Engineer: The target is a winged helix-turn-helix transcriptional regulator from Bacillota, with this sequence: MGQTEISARRFHLLSDPIRLKIILLLRDGEMCVGDLAETLGLSQPKVSYHLKLMHTENLLQRRTEGTWSYYSLTTDVRDWVKKEVDDLLSIAPVAHSN

The starting binder is an antibody Fv: VH: QVQLQESGPGLVKPSETLSLTCTVSGFIVELEFWHWVRQAPGKGLEWLGVIYPFGITRYNTPFTSRLTISVDTSKNQFSLKLSSVTAADTAVYYCARTYRKALDHWGQGTLVTVSS VL: EIVLTQSPDFQSVTPKEKVTITCRASQSVSRILHWYQQKPDQSPKLLIKHASTLQSGIPSRFSGSGSGTDFTLTINSLEAEDAATYYCQQALSSPYTFGQGTKLEIK

Predicted starting complex, target first:
């Protein structure tokens, strides 16, 4: 998979208001699916869908304890975005004529 | 310096609305996690609710119909309104901040008495 | 809602003793369990966060341990200034809840 396709998939995570709210809530540490759903006023399946997308792209990490799943941010989101922009910009540039 | 300071009337009549303000210095009010916690005389601590960044709120179950927590960005303050108060709402009220889910900064507390 | 039960409710202690306070949660709170100290007529002060991490500025005689449902606050070699009420608090799941408190007094 090429870098532009990878970057586009990851930036798409940030283009959804629900996922942005999840990021803001998780700035204060990990939350379980049930607490996220109740706080956001959404069903647990709907929240789980978004959490899975974000986890797959390594924006979130997941920890299980018994039957409970807890999500937290893997890193500062600003660093996550900066890394992705840096990776994209490291692609060989188009040659420029004078 | 980080400081939180509660302010508001110390006496509120039954059935009226209790209104408190927490003045914040050292933080940008709309970017942090702000809580209200209360303590009835001689009793333990009771969590009332939180306002998350950008106005998302969560309230303790008994207060969902009576409690409003809000932010005033122009004054760097957040506030509590508790409607329809009774003597059971007499308590010391604390504003506080969480960082990584821990309440690491607390105001000094203000006693509010509900009495005729 | 997650209920936190502290033990003991009250303890009269001698300076230099080791003091242990327990907190039991009605369901797992993972490590999202904090301890606060409240002296008379003062606001609570954070002592231990995330079960075992000492808050900056807190004396090293305080320590915490536990995970899941069973947690312990330990004061190693009690000082007179440690006379206070101690609360555990879970912040894993809303509503956030406190234990009923443990009051320590000096003999």
């Amino acid at each position: 998979m090429g870098q532009t396709e990878i970057s586009a998939r990851r930036f798409h995570l940030l283009s959804d208001p629900i996922r942005l709210k999840i990021i803001l809530l998780l700035r204060d540490g990990e939350m379980c699916v049930g607490d996220l759903a109740e706080t956001l006023g959404l069903s647990q399946p709907k929240v789980s869908y978004h959490l899975k997308l974000m986890h797959t792209e390594n924006l979130l990490q997941r920890r299980t304890e018994g039957t409970w799943s807890y999500y937290s941010l893997t890193t500062d989101v600003r660093d996550w975005v900066k890394k992705e922009v840096d990776d994209l910009l490291s692609i060989a540039p188009v040659a420029h004529s004078n | 310096q980080v400081q939180l300071q509660e302010s508001g009337p110390g006496l509120v009549k039954p059935s009226e609305t209790l209104s408190l303000t927490c003045t914040v210095s050292g933080f940008i009010v709309e970017l942090e996690f702000w809580h209200w916690v209360r303590q009835a005389p001689g009793k333990g601590l009771e969590w009332l609710g939180v306002i998350y960044p950008f106005g998302i709120t969560r309230y303790n179950t008994p207060f969902t119909s009576r409690l409003t927590i809000s932010v005033d960005t122009s004054k760097n303050q957040f506030s509590l309104k508790l409607s329809s108060v009774t003597a059971a709402d007499t308590a010391v009220y604390y504003c506080a901040r969480t960082y990584r889910k821990a309440l690491d900064h607390w105001g000094q507390g203000t006693l509010v008495t509900v009495s005729s | 809602e997650i209920v936190l039960t502290q033990s003991p409710d009250f303890q009269s202690v001698t300076p230099k003793e080791k003091v242990t306070i327990t907190c039991r949660a009605s369901q797992s709170v993972s490590r999202i369990l904090h301890w606060y100290q409240q002296k008379p007529d003062q606001s609570p002060k954070l002592l231990i966060k995330h079960a075992s991490t000492l808050q900056s500025g807190i004396p090293s005689r305080f320590s915490g341990s536990g995970s899941g449902t069973d947690f312990t606050l330990t004061i190693n070699s009690l000082e007179a200034e440690d006379a206070a009420t101690y609360y555990c608090q879970q912040a894993l799941s809303s509503p956030y809840t406190f234990g009923q408190g443990t009051k320590l007094e000096i003999k």

How does it sit on the target?

Analyst: Every structure and outcome here is a computational prediction, and none comes from an assay. HC and LC mark the binder's heavy and light chains, each numbered sequentially.

HC F33, HC Y52 and HC F54 cover a target helix bearing L24, L25, R27 and D28. CDR-H3 hydrogen-bonds to target D28, while HC R58 reaches target D35, E38 and T39. The light chain meets the target's strands at R63, E65 and Y70.

Engineer: What does HC R58V do in CDR-H2?

Analyst: This mutant ranks worse than the start. The arginine forms salt bridges with target D35 and E38 and a hydrogen bond to T39. A short, neutral valine can supply neither kind of interaction, which is the likely cause, although the mutant cannot be placed reliably on the target.

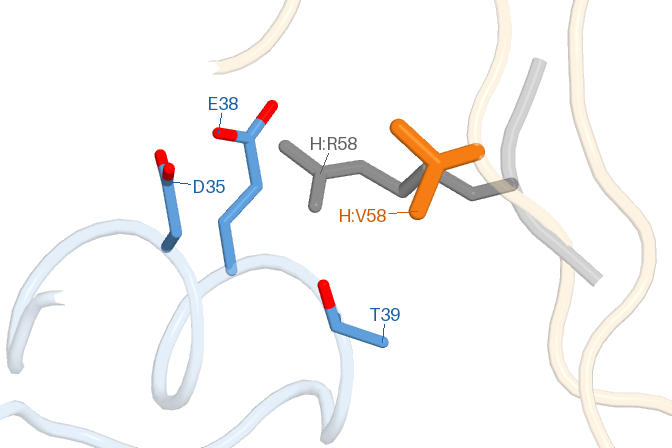
HC R58V beside target D35, E38 and T39, with the old side chain in gray, the new one in orange and target residues in blue. In every panel, a dashed line is a polar contact in that particular model; only those that persist from model to model count as bonds in the text.

Engineer: And HC F33N, in CDR-H1?

Analyst: It ranks better and becomes the best design so far. Phenylalanine rests against target L25, R27 and D28, whereas asparagine only grazes R27 and D28. HC T98 loses its hydrogen bond to target D28, but HC K101 gains one to the backbone of target E30, and LC L92 also comes against E30. The smaller, polar residue may suit its charged neighbors and let the binder settle onto that loop.

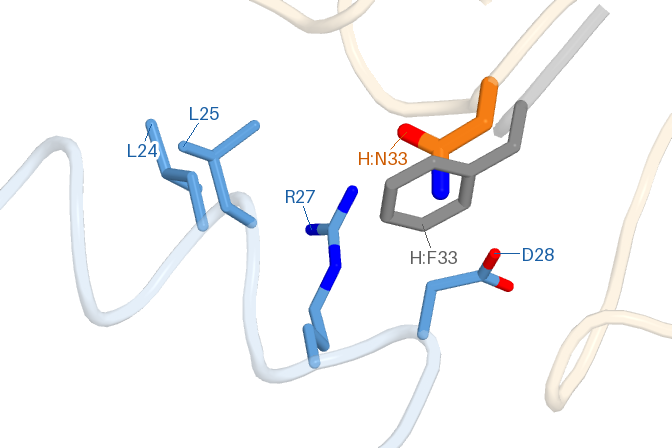
HC F33N with target L24, L25, R27 and D28.

Engineer: With HC F33N carried forward, how does HC K101W fare?

Analyst: It is predicted to weaken binding greatly. This CDR-H3 lysine lies along target D28 and G29, bonding to D28 through its backbone and to the E30 backbone through its side chain. The tryptophan mutant has no dependable modelled position, so I can only infer that a bulky ring fits poorly where a slender, flexible chain follows the target. Lysine stays.

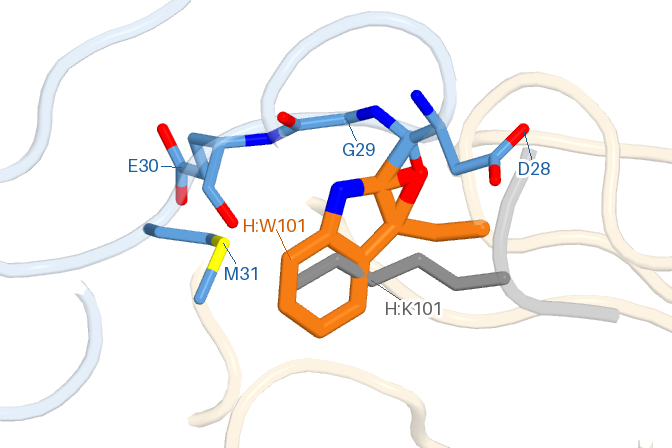
HC K101W with target D28, G29, E30 and M31.

Engineer: What about LC S93H, in CDR-L3?

Analyst: That mutant ranks far better and is now the best design so far. Serine makes only glancing contact with target D35. Histidine nestles against target C32, W68 and Y70 and hydrogen-bonds to Y70. Its ring probably helps by covering a largely aromatic patch that serine is too short to reach.

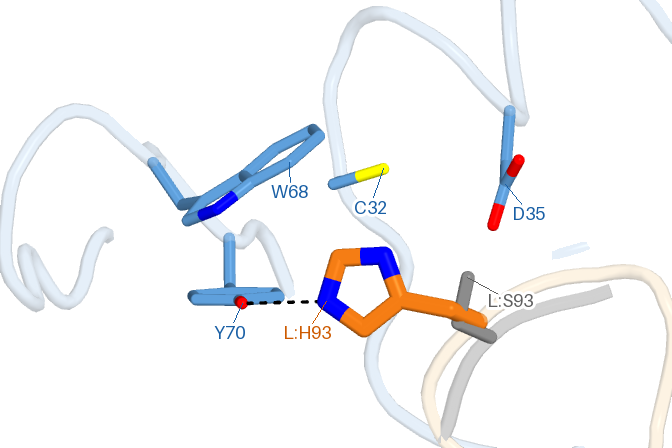
LC S93H with target C32, D35, W68 and Y70.

Engineer: Suppose that histidine becomes asparagine, LC H93N.

Analyst: The substitution is predicted to destabilize the complex, so histidine is kept. Asparagine preserves the hydrogen bond to target Y70 but gives up the packing against C32, W68 and Y70. This suggests that the bond alone cannot replace coverage of the patch.

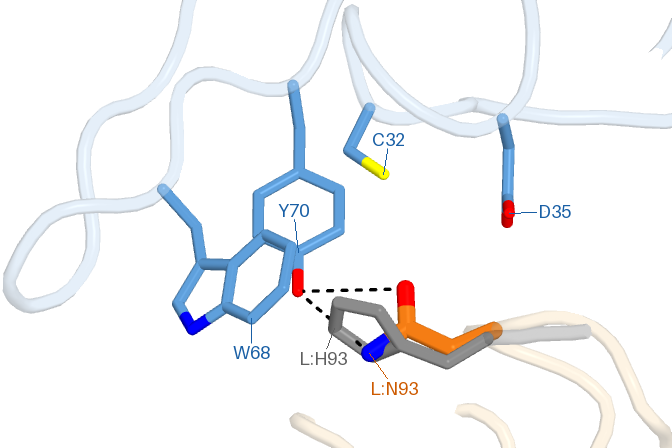
LC H93N with target C32, D35, W68 and Y70.

Engineer: How does HC R100K compare?

Analyst: It ranks about level with the best design so far and is not adopted. Either residue at this CDR-H3 position bonds to target D28 through its own backbone, which a side-chain exchange need not disturb. HC R58 picks up packing against target T39, with no evident benefit.

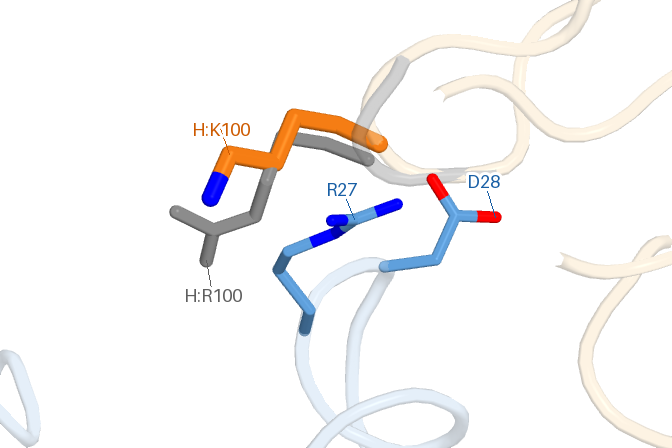
HC R100K with target R27 and D28.

Engineer: What happens with HC P53Q, in CDR-H2?

Analyst: It ranks worse. Proline just brushes target L24 and R27, while glutamine adds a hydrogen bond to R27, so the contacts do not explain the result. Proline restricts the backbone and may hold this loop in a useful shape.

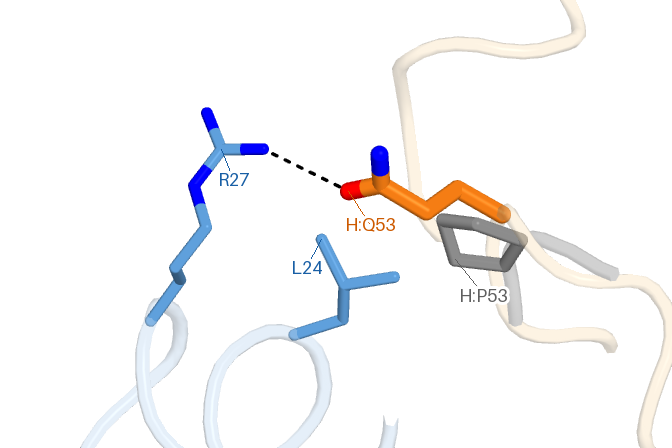
HC P53Q with target L24 and R27.

Engineer: And LC S52D, in CDR-L2?

Analyst: Predicted binding is essentially unchanged, and serine stays. Neither residue keeps up any contact with the target, so the new negative charge presumably lies too far away to matter.

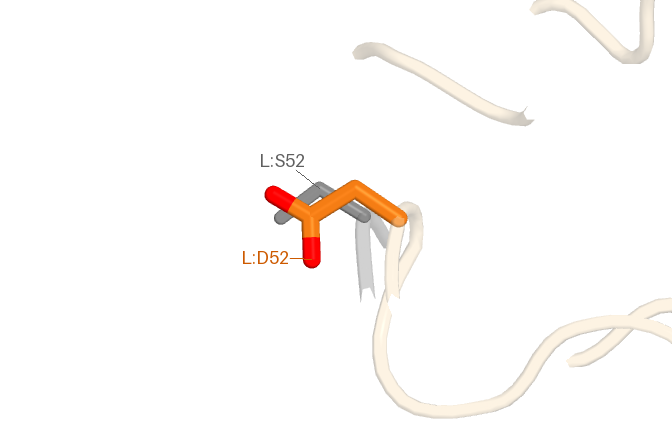
LC S52D, with no target residue near enough to be drawn.

Engineer: Back in CDR-H3, what does HC R100Q do?

Analyst: The ranking stays about the same, so arginine remains. The backbone hydrogen bond to target D28 survives with glutamine, as it does with lysine. The positive charge therefore looks dispensable here, even beside an acidic target residue.

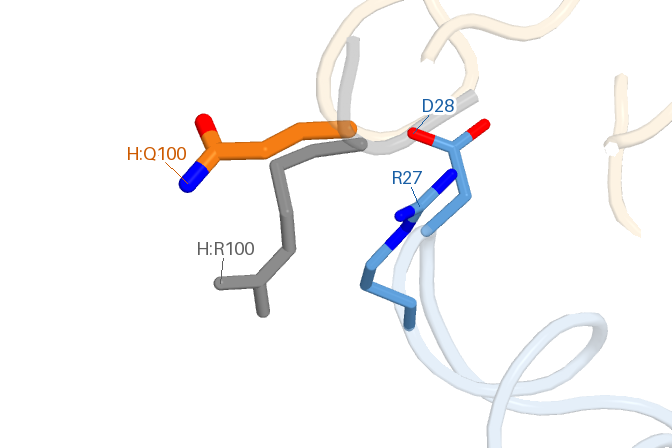
HC R100Q with target R27 and D28.

Engineer: How about LC S30K, in CDR-L1?

Analyst: This is predicted to destabilize the complex severely. Serine sits lightly among target E30, R63 and E65. Lysine forms a salt bridge with target E30, but also presses against R63, bringing like charges together. Repulsion and crowding plausibly outweigh the new attraction.

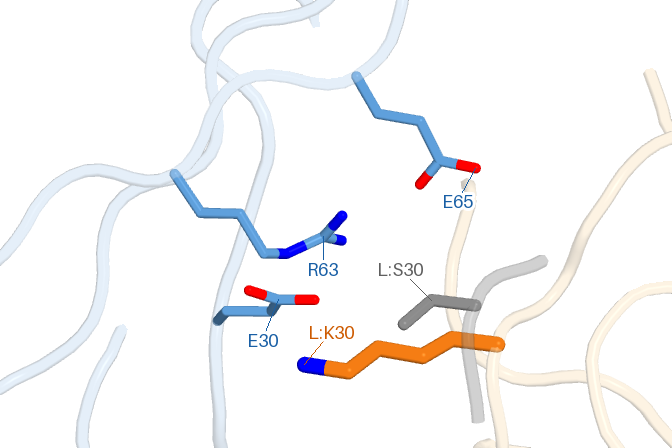
LC S30K with target E30, R63 and E65.

Engineer: What comes of HC I56Y, in CDR-H2?

Analyst: It ranks worse than the best design so far. Isoleucine leans on target K21 and T39. Tyrosine keeps those contacts, reaches L40 and hydrogen-bonds to K21, while HC R58 gains packing against target T39. These added contacts leave the decline unexplained, though fitting in the larger ring may carry a cost.

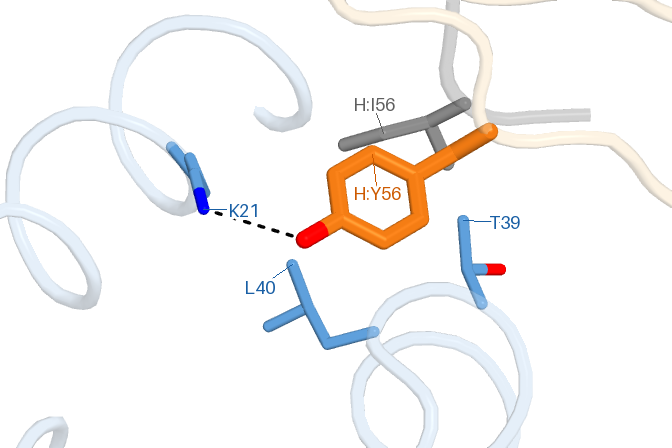
HC I56Y with target K21, T39 and L40.

Engineer: And LC H93W, in CDR-L3?

Analyst: The mutant ranks far worse. Tryptophan still covers target C32, W68 and Y70, but lacks the hydrogen bond to Y70. Next door, LC S94 loses its backbone bond to target D35, although HC R58 gains contact with target T39. My inference is that the large, rigid ring pushes the neighboring backbone out of place.

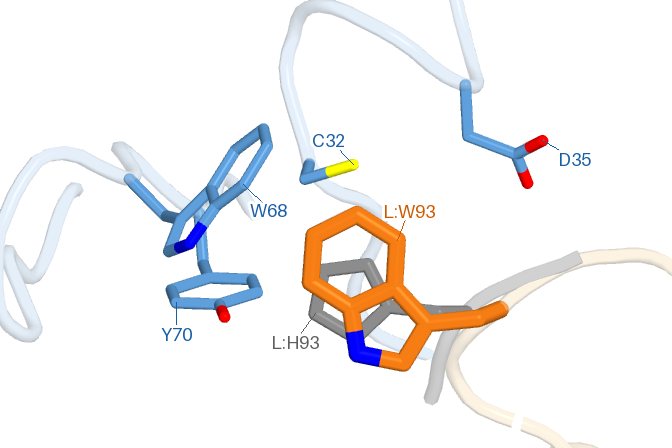
LC H93W with target C32, D35, W68 and Y70.

Engineer: What does LC L92N do in the same loop?

Analyst: It is predicted to weaken binding sharply. Leucine fits against target E30 and Y70, and asparagine trades that fit for a hydrogen bond to Y70. The side chains are similar in size, so nonpolar surface seems to be what counts. An amide also has to shed water to enter an interface.

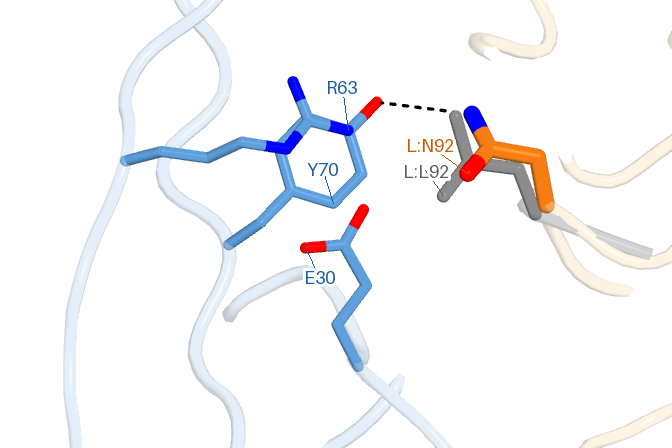
LC L92N with target E30, R63 and Y70.

Engineer: And LC S94F, also in CDR-L3?

Analyst: It is predicted to strengthen binding, and joins HC F33N + LC S93H in the best design so far. Phenylalanine retains the backbone hydrogen bond to target D35 and lays its ring against M31 and D35. Around target T39, HC R58 gains packing while HC Y52 and HC I56 lose it. Covering the hydrophobic methionine is a plausible source of the gain.

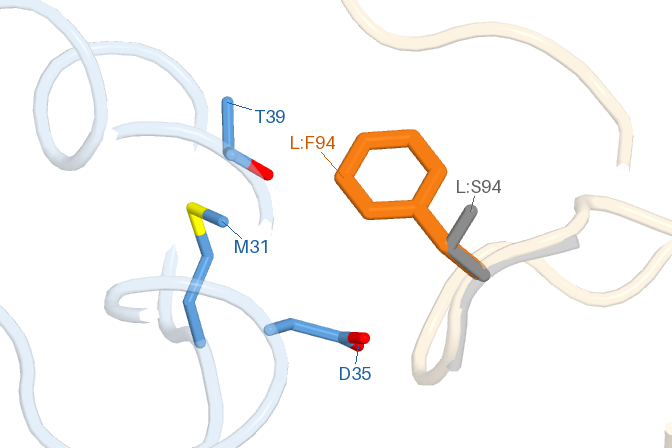
LC S94F with target M31, D35 and T39.

Engineer: On that background, how does LC H93R fare?

Analyst: It ranks about the same, so histidine stays. Arginine lies against target C32, W68 and Y70 without the hydrogen bond to Y70. Together with the asparagine result, this suggests that packing matters more than that bond. Arginine's flexibility may let it fit where tryptophan does poorly.

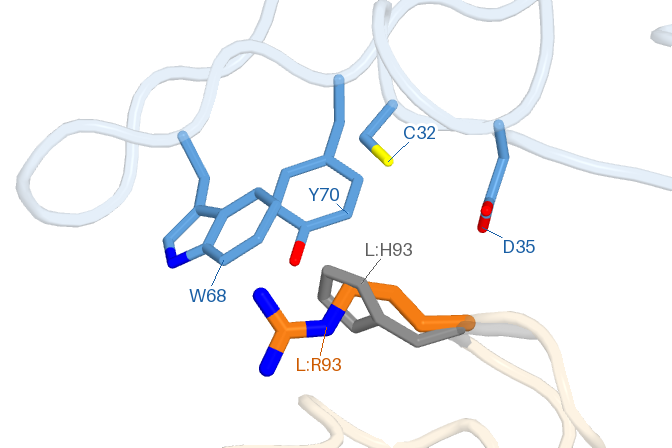
LC H93R with target C32, D35, W68 and Y70.

Engineer: Which design ranks highest overall?

Analyst: HC F33N + LC S93H + LC S94F, which ranks far better than the start. Its interface is predicted with confidence, and the hydrogen bond from HC T98 to target D28 is present again. Its sequence is: VH: QVQLQESGPGLVKPSETLSLTCTVSGFIVELENWHWVRQAPGKGLEWLGVIYPFGITRYNTPFTSRLTISVDTSKNQFSLKLSSVTAADTAVYYCARTYRKALDHWGQGTLVTVSS VL: EIVLTQSPDFQSVTPKEKVTITCRASQSVSRILHWYQQKPDQSPKLLIKHASTLQSGIPSRFSGSGSGTDFTLTINSLEAEDAATYYCQQALHFPYTFGQGTKLEIK

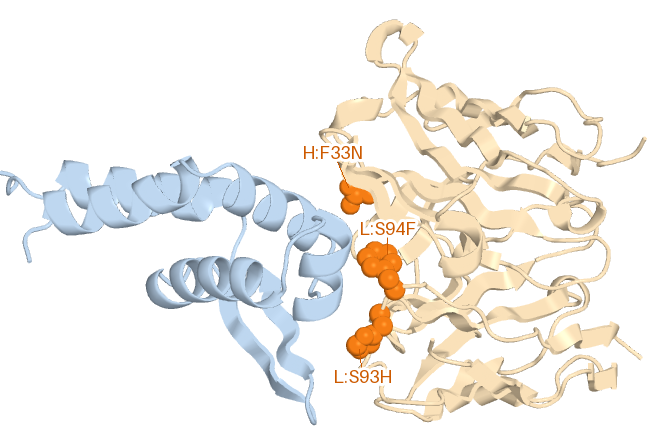
The whole final complex, with the target in pale blue, the binder in pale orange and the side chains of HC F33N + LC S93H + LC S94F as orange spheres.

Engineer: So what does this target want from a binder?

Analyst: The predictions favor a CDR-L3 that covers the target's loop at E30, M31 and C32 and the strand residues W68 and Y70. That means nonpolar leucine at LC 92, histidine or arginine at LC 93, and phenylalanine at LC 94.

On the heavy chain, they favor arginine at HC 58 facing the acidic target D35 and E38, lysine at HC 101 along target D28 to E30, and asparagine over phenylalanine at HC 33. HC Y52 and HC F54 cover target L25 and L24, though no mutant probes them. HC 100 works through its backbone and accepts lysine or glutamine.

The predictions argue against tryptophan at HC 101 or LC 93, tyrosine at HC 56, glutamine in place of HC P53, and lysine at LC 30 beside target R63. They also disfavor giving up packing at LC 92 or LC 93 for a small amide that offers only a hydrogen bond to target Y70.